Interviewer: The target is a PWWP domain-containing protein from Pancrustacea: MTEGYKLGDLVWAKMKGFSPWPGRVSIPTPELKHPKKGMSVQCIYFFGTNNYAWIEEHNIKPYQEHKEQLIKSSKSAAFKEACNQIEDYIVHPEVR

The starting binder is a nanobody, numbered sequentially along its chain: EVQLVESGGGLVQAGGSLRLSCVASGITISGHPLAWYRQPPGNERDWVATIMGGATAYADSVKGRFTVSRDNAKNTLYLQMNSLEPEDTATYYCWDYLALIWGQGTLVTVSS

Folding the sequences together gives this model.
Amino acid sequence: MTEGYKLGDLVWAKMKGFSPWPGRVSIPTPELKHPKKGMSVQCIYFFGTNNYAWIEEHNIKPYQEHKEQLIKSSKSAAFKEACNQIEDYIVHPEVR
Amino acid sequence: EVQLVESGGGLVQAGGSLRLSCVASGITISGHPLAWYRQPPGNERDWVATIMGGATAYADSVKGRFTVSRDNAKNTLYLQMNSLEPEDTATYYCWDYLALIWGQGTLVTVSS
């Protein structure tokens, strides 16, 4: 078993067409279907856009380990806002 | 029951335009990351466009020609397709990244 993510872990998550994006491993709302057994996905809360998505584990990287490179991966205002939010979250953590 | 239903496909000449719709029922898609994919005949599904919050992204082959949008009041995702080319011929599917459901597809045929 190579799954290394747990609830609350801070990550970079990759969706098609977007730079790697700051997020947090989360529990989906009760109304949503869970992934089929055997799928290697995590539910990720995306900072900045304030939404959830199921992301395949190979599209996820630990936040702090990769921050130096990935925090510079986009110049967009949306990306910078997302990065500001996760950095503020790290300093001022709140229960969701 | 939870469904995504695409519509708006059809036969169009190259250079023409179509607008696809994907209507959700049994679930509210407001706030969900949503995408359009397409499957050309005899090929795999290819990513076309994604909308996530206020942000959008497009495959290089459709940038500048296609526009993804949503109307949350109508629980509907749209794809405006302009300057269509024969290579755009495919069945178009909507996808919900949070509900993990596909629509049944709508066929677009672009003739030269």
């Amino acid at each position: 078993m190579t799954e290394g993510y747990k609830l609350g872990d801070l990550v970079w998550a990759k969706m098609k067409g977007f730079s790697p994006w700051p997020g947090r491993v989360s529990i989906p709302t009760p109304e949503l279907k869970h992934p089929k057994k055997g799928m290697s996905v995590q539910c990720i809360y995306f900072f900045g856009t304030n939404n959830y998505a199921w992301i395949e584990e190979h599209n996820i990287k630990p936040y702090q380990e990769h921050k130096e490179q990935l925090i510079k991966s986009s110049k967009s205002a949306a990306f910078k806002e997302a990065c500001n939010q996760i950095e503020d979250y790290i300093v001022h953590p709140e229960v969701r | 029951e939870v469904q995504l239903v695409e519509s708006g496909g059809g036969l169009v000449q190259a250079g023409g335009s179509l607008r696809l719709s994907c209507v959700a029922s049994g679930i509210t898609i407001s706030g969900h990351p949503l995408a359009w994919y397409r499957q050309p005949p005899g090929n795999e599904r290819d990513w076309v466009a994604t909308i996530m919050g206020g942000a959008t992204a497009y495959a290089d082959s459709v940038k500048g020609r296609f526009t993804v949008s949503r109307d949350n009041a109508k629980n509907t995702l749209y794809l405006q397709m302009n300057s269509l080319e024969p290579e755009d011929t495919a069945t178009y599917y909507c996808w919900d990244y949070l509900a993990l459901i596909w629509g049944q597809g709508t066929l677009v045929t672009v003739s030269s």

Designer: All structures and outcomes here are computed, so every verdict is a prediction with no experiment behind it.

Interviewer: Does A57S make the nanobody a better binder?

Designer: No, it's predicted to be about the same. Ala57, in the binder's CDR2, rests against the target's Gly17 and Phe18. Serine keeps that fit and hydrogen-bonds to the Gly17 backbone, perhaps merely replacing a bond to water. The starting sequence remains our working design.

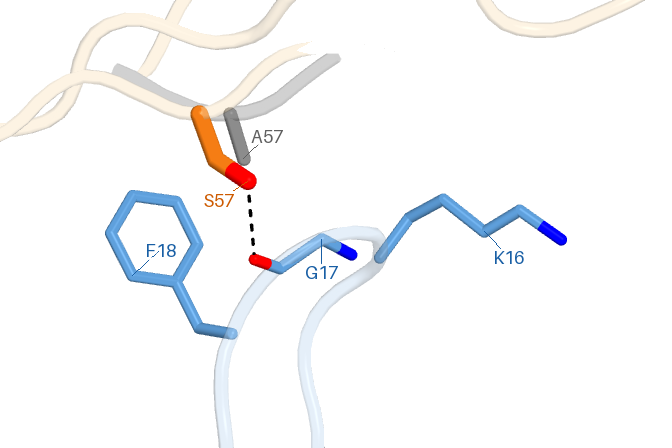
A57S beside target Lys16, Gly17 and Phe18, with the old side chain gray, the new one orange and the target's residues blue. Each close-up shows one of several predicted models, with close polar atoms joined by dashes; the text goes by what most predictions agree on, which may be fewer bonds.

Interviewer: Does L98I/L100M improve or worsen binding?

Designer: It greatly worsens predicted binding, so we drop it. Both leucines sit in CDR3. Leu98 lies against target Leu32, Tyr52 and Ala53, and isoleucine loses Ala53. Methionine keeps Leu100's contacts with target Pro35 and Trp54 and adds Met39. Both replacements are hydrophobic, so shape may matter, though either could be responsible.

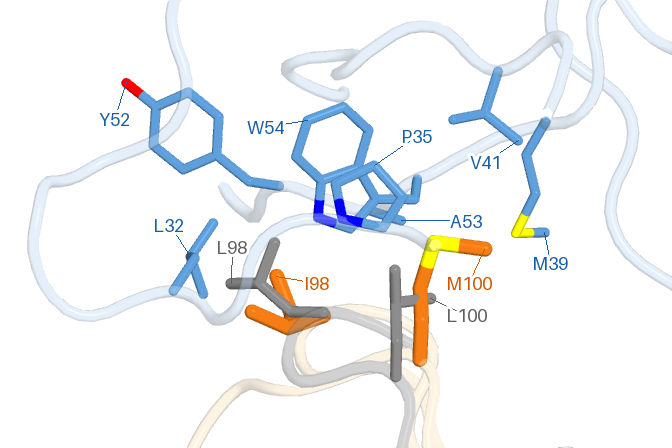
L98I/L100M with target Leu32, Pro35, Met39, Tyr52, Ala53 and Trp54.

Interviewer: Does G31L/L98I lose or gain affinity?

Designer: It loses predicted affinity and is set aside. In CDR1, Gly31 only grazes target Asn51, whereas leucine meets Asn50 and forms a backbone hydrogen bond with Tyr52. This time Ile98 retains the leucine's partners and also touches target Trp54. The contacts don't explain the loss.

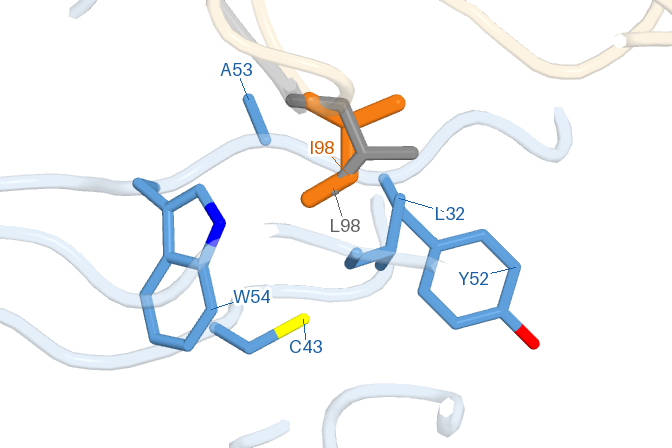
L98I among target Leu32, Tyr52, Ala53 and Trp54.

Interviewer: Does L100G hurt or help?

Designer: It hurts badly in the prediction, which no longer places the binder reliably. Glycine removes the side chain that covers target Pro35 and Trp54, and it makes the backbone more flexible. That nonpolar cover is probably important, so Leu100 stays.

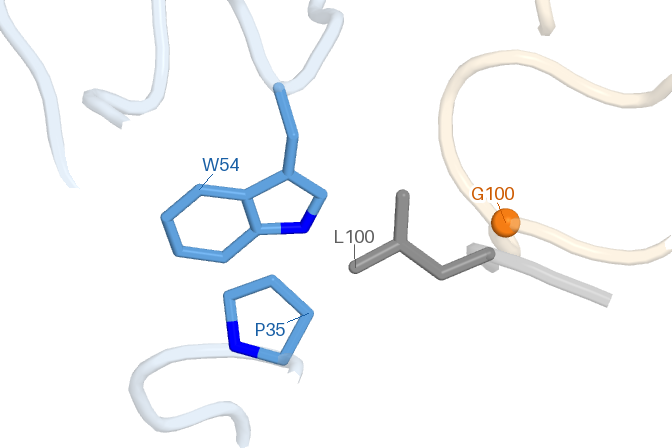
L100G near target Pro35 and Trp54.

Interviewer: Is T50Q/Y97K a stronger binder?

Designer: No, it's predicted to be much weaker, with no dependable binding position, and we discard it. Thr50 in CDR2 touches target Phe18. Tyr97 in CDR3 leans on target Met15 and pairs its backbone with Trp54. A longer polar chain or a new charge could suit these nonpolar neighbours poorly, but I can't separate the swaps.

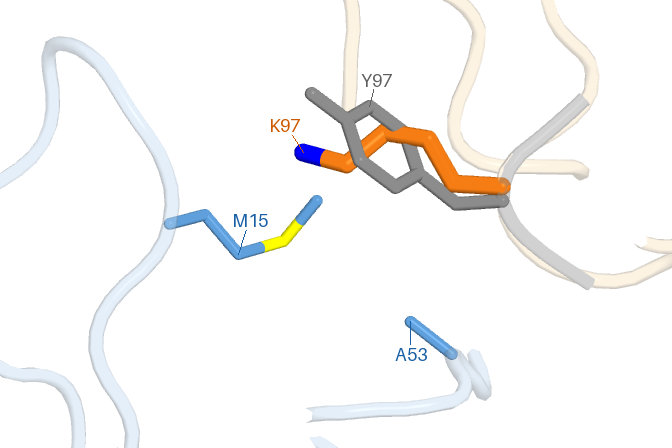
Y97K laid onto the earlier design's pose, beside target Met15 and Ala53.

Interviewer: Is L98W/L100A going to bind worse?

Designer: Yes, far worse by the prediction, so both leucines remain. Tryptophan keeps target Leu32 and the hydrogen bond to Trp54, but trades Tyr52 and Ala53 for Glu31. Ala100 still reaches target Pro35 and Trp54, with less surface to offer. New bonds from binder Thr50 and Tyr97 to the target's Lys16 backbone apparently don't compensate.

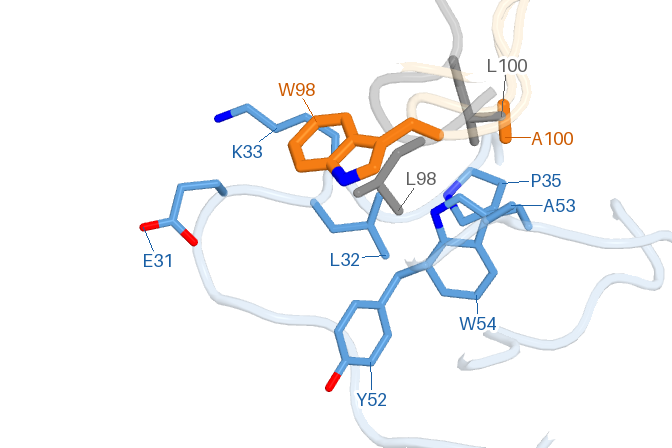
L98W/L100A with target Glu31, Leu32, Pro35, Tyr52, Ala53 and Trp54.

Interviewer: Does Y97Q make it a better binder?

Designer: Yes, it's predicted to, and this becomes the working design. Glutamine preserves the tyrosine's contact with target Met15 and its backbone pairing with Trp54, while adding a hydrogen bond to the Trp54 backbone. That extra link to the target strand may explain the gain, even though binder Leu98 lets go of Ala53.

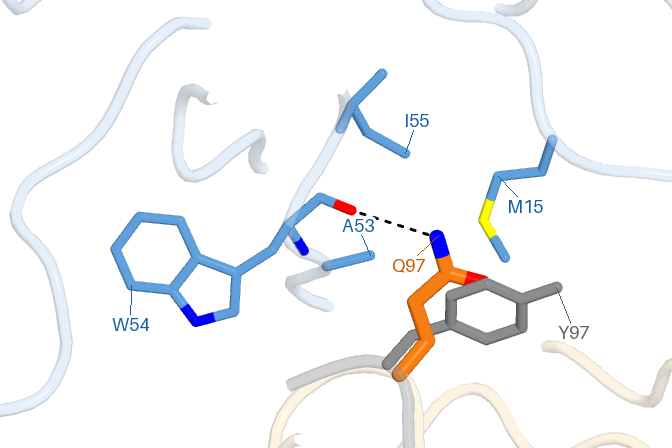
Y97Q beside target Met15, Ala53 and Trp54.

Interviewer: Does A57S/L100M improve or worsen things?

Designer: It worsens modelled binding, so we leave it. Ser57 again bonds to the target's Gly17 backbone. Leu100 by now touches target Lys33 and His34 as well as Pro35 and Trp54, and methionine exchanges Lys33 and His34 for Met39. Since A57S alone looked neutral earlier, I suspect the more flexible methionine.

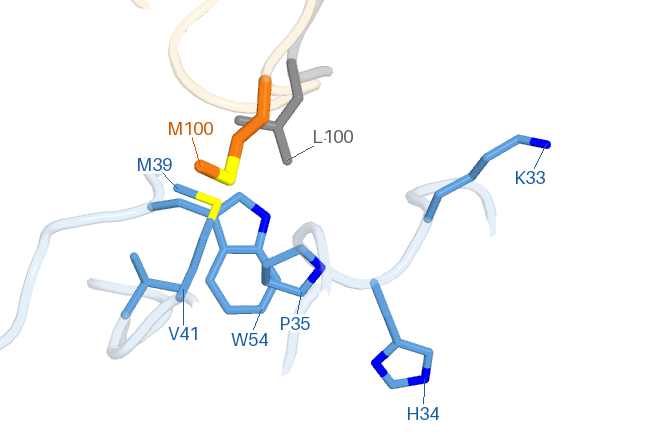
L100M with target Lys33, His34, Pro35, Met39 and Trp54.

Interviewer: Does P33T/A57S lose or gain affinity?

Designer: It gains predicted affinity, and both swaps join the working design. Pro33 in CDR1 rests on target Tyr52 and Ala53, but proline has no backbone NH to donate. Threonine supplies that and a hydroxyl, bonding to target Asn51 and the Tyr52 backbone while touching Met15 and Ala53. Binder Gly31 now pairs with Tyr52 too, and Ser57 bonds to the target's Lys16 backbone. Threonine seems the likelier contributor, although it isn't tried alone.

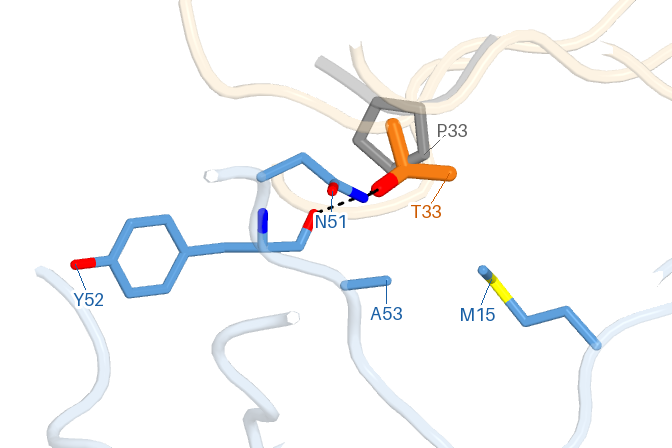
P33T beside target Met15, Asn51, Tyr52 and Ala53.

Interviewer: Does G31K/A55S hurt or help?

Designer: Neither, according to the prediction, so we carry neither forward. Lys31 keeps the glycine's backbone bond with target Tyr52 and also lies against that residue. In CDR2, Ser55 touches target Phe18 just as alanine does. Both positions appear to have some latitude.

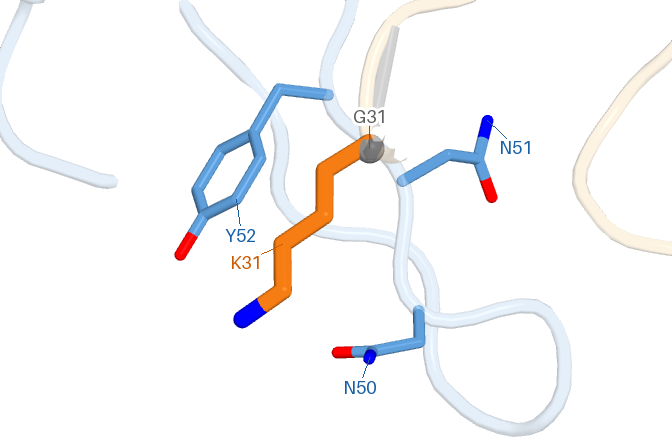
G31K near target Asn50, Asn51 and Tyr52.

Interviewer: Is A55K/Q97L a stronger binder?

Designer: No, it's expected to be weaker, and the working design stands. Lys55 still touches target Phe18. Leu97 keeps target Ala53 and the backbone pairing with Trp54, but lacks glutamine's additional hydrogen bond. Binder Thr33 also loses Ala53, and Leu100 loses His34. The missing bond or the new charge could contribute.

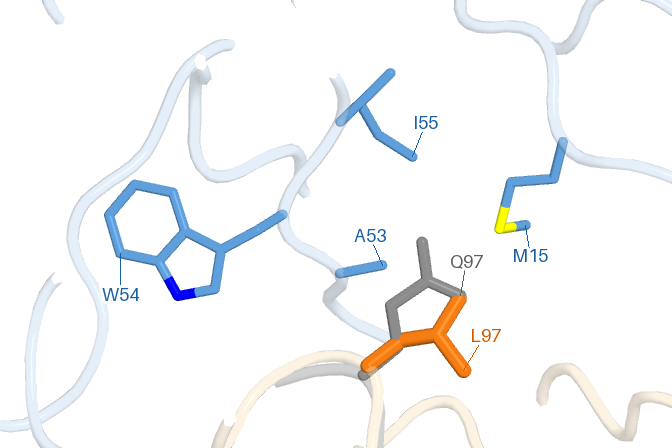
Q97L beside target Met15, Ala53 and Trp54.

Interviewer: Is T56N/S57Q going to bind worse?

Designer: No, the prediction has it about equal, and we don't adopt it. Binder position 56 only brushes target Phe18 with either residue. Gln57 stays against target Gly17 and Phe18 but gives up serine's bond to the Lys16 backbone, which suggests that bond is dispensable.

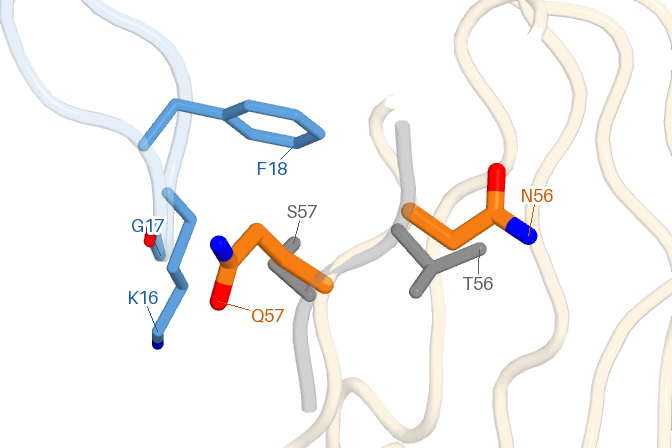
T56N/S57Q near target Lys16, Gly17 and Phe18.

Interviewer: Does G31M/M52Y make a better binder?

Designer: No, a far worse one in the prediction, with no trustworthy arrangement of the complex, so it goes. Met52 in CDR2 nestles among target Met15, Phe18, Trp21, Phe46, Thr49 and Asn51. A flexible, nonpolar chain suits that aromatic-rich pocket, and a rigid tyrosine may not fit. Still, Met31 could also disturb the binder's pairing with target Tyr52.

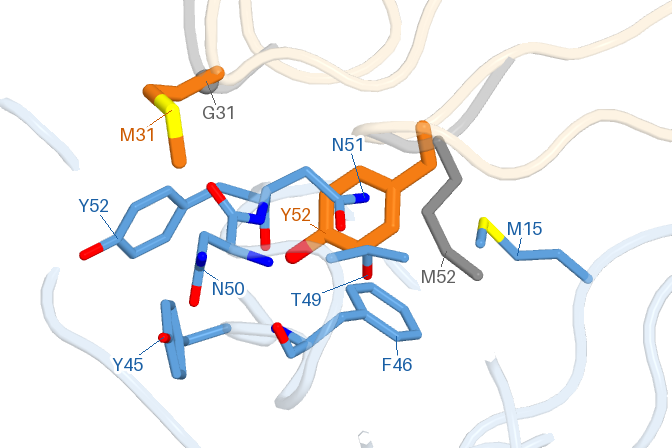
G31M/M52Y laid onto the earlier design's pose, with target Met15, Phe46, Thr49, Asn51 and Tyr52.

Interviewer: Does G54T/L98R improve or worsen binding?

Designer: It sharply worsens predicted binding, leaving the binder's placement uncertain, and we reject it. Gly54 in CDR2 scarcely meets target Thr49, but threonine might strain the turn there. Arginine puts a charge where Leu98 covers target Leu32 and Tyr52. Either could be costly.

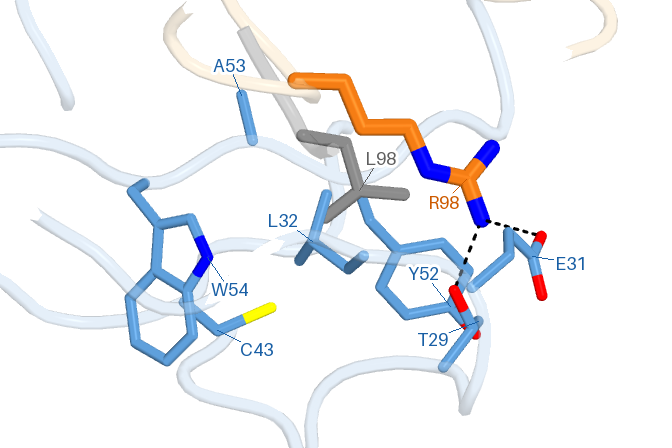
L98R among target Glu31, Leu32, Tyr52, Ala53 and Trp54.

Interviewer: Does G31D/Q97F lose or gain affinity?

Designer: It gains affinity in the model, so it becomes the working design. Asp31 keeps the backbone bond with target Tyr52 and settles against that residue. Phe97 gives up glutamine's extra hydrogen bond, but retains Ala53 and the Trp54 pairing and regains target Met15. Binder Leu98 also recovers Ala53. So that extra bond isn't essential. Ring packing may replace it, but tyrosine has a ring too and ranked below glutamine, and Asp31 may share the credit.

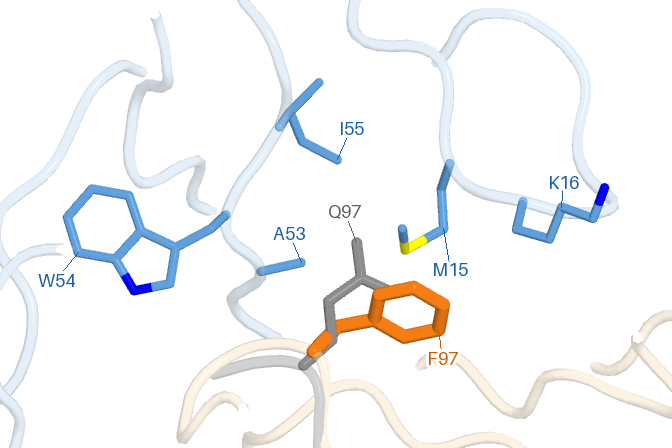
Q97F beside target Met15, Lys16, Ala53 and Trp54.

Interviewer: Does A55I hurt or help?

Designer: Neither; predicted binding is about level, so Ala55 stays. Isoleucine reaches beyond target Phe18 to Trp21 and Thr49. Meanwhile binder Trp47 loses Gly17, Met52 loses Met15, and Thr50 loses a bond to the Lys16 backbone. The gains and losses may cancel.

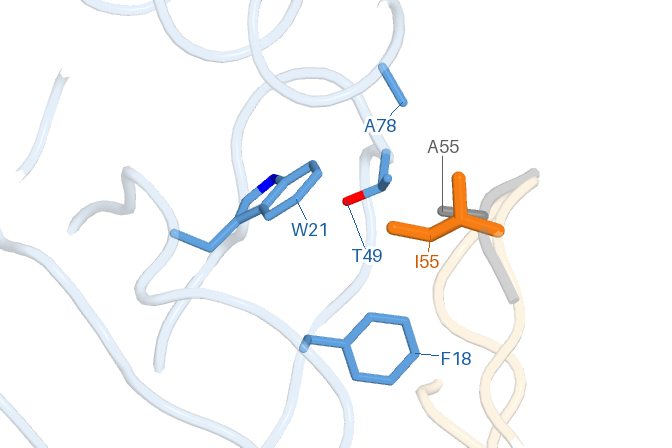
A55I with target Phe18, Trp21 and Thr49.

Interviewer: Which design comes out best overall?

Designer: The one carrying G31D/P33T/A57S/Y97F, predicted to bind far better than the start, with a confidently modelled interface: EVQLVESGGGLVQAGGSLRLSCVASGITISDHTLAWYRQPPGNERDWVATIMGGATSYADSVKGRFTVSRDNAKNTLYLQMNSLEPEDTATYYCWDFLALIWGQGTLVTVSS

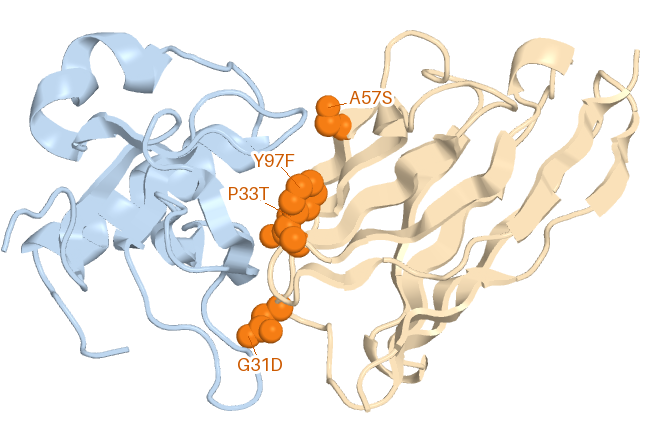
The final complex, with the target pale blue, the binder pale orange and the side chains that differ from the start as orange spheres.

Interviewer: What does this target want from a binder?

Designer: The predictions favor hydrogen bonds along the target strand from Asn51 to Trp54, flanked by well-fitted nonpolar side chains. On the binder, that means a small hydrogen-bonding residue such as Thr33, with the backbones of positions 31 and 97 pairing to the strand. Phenylalanine at 97 does best, in company with Asp31, and glutamine is an alternative.

They also favor keeping binder Met52 in the aromatic pocket, Leu98 against target Leu32 and Tyr52, and Leu100 over Pro35 and Trp54. Binder Trp47 and Thr50 hold the target loop around Gly17, while positions 55 to 57 tolerate several substitutions without clear gain.

Avoid stripping the side chain from position 100, and be wary of replacing Met52 or Leu98 or putting positive charge at 97, though those warnings come from paired swaps. Extra contacts alone don't reliably improve predicted binding.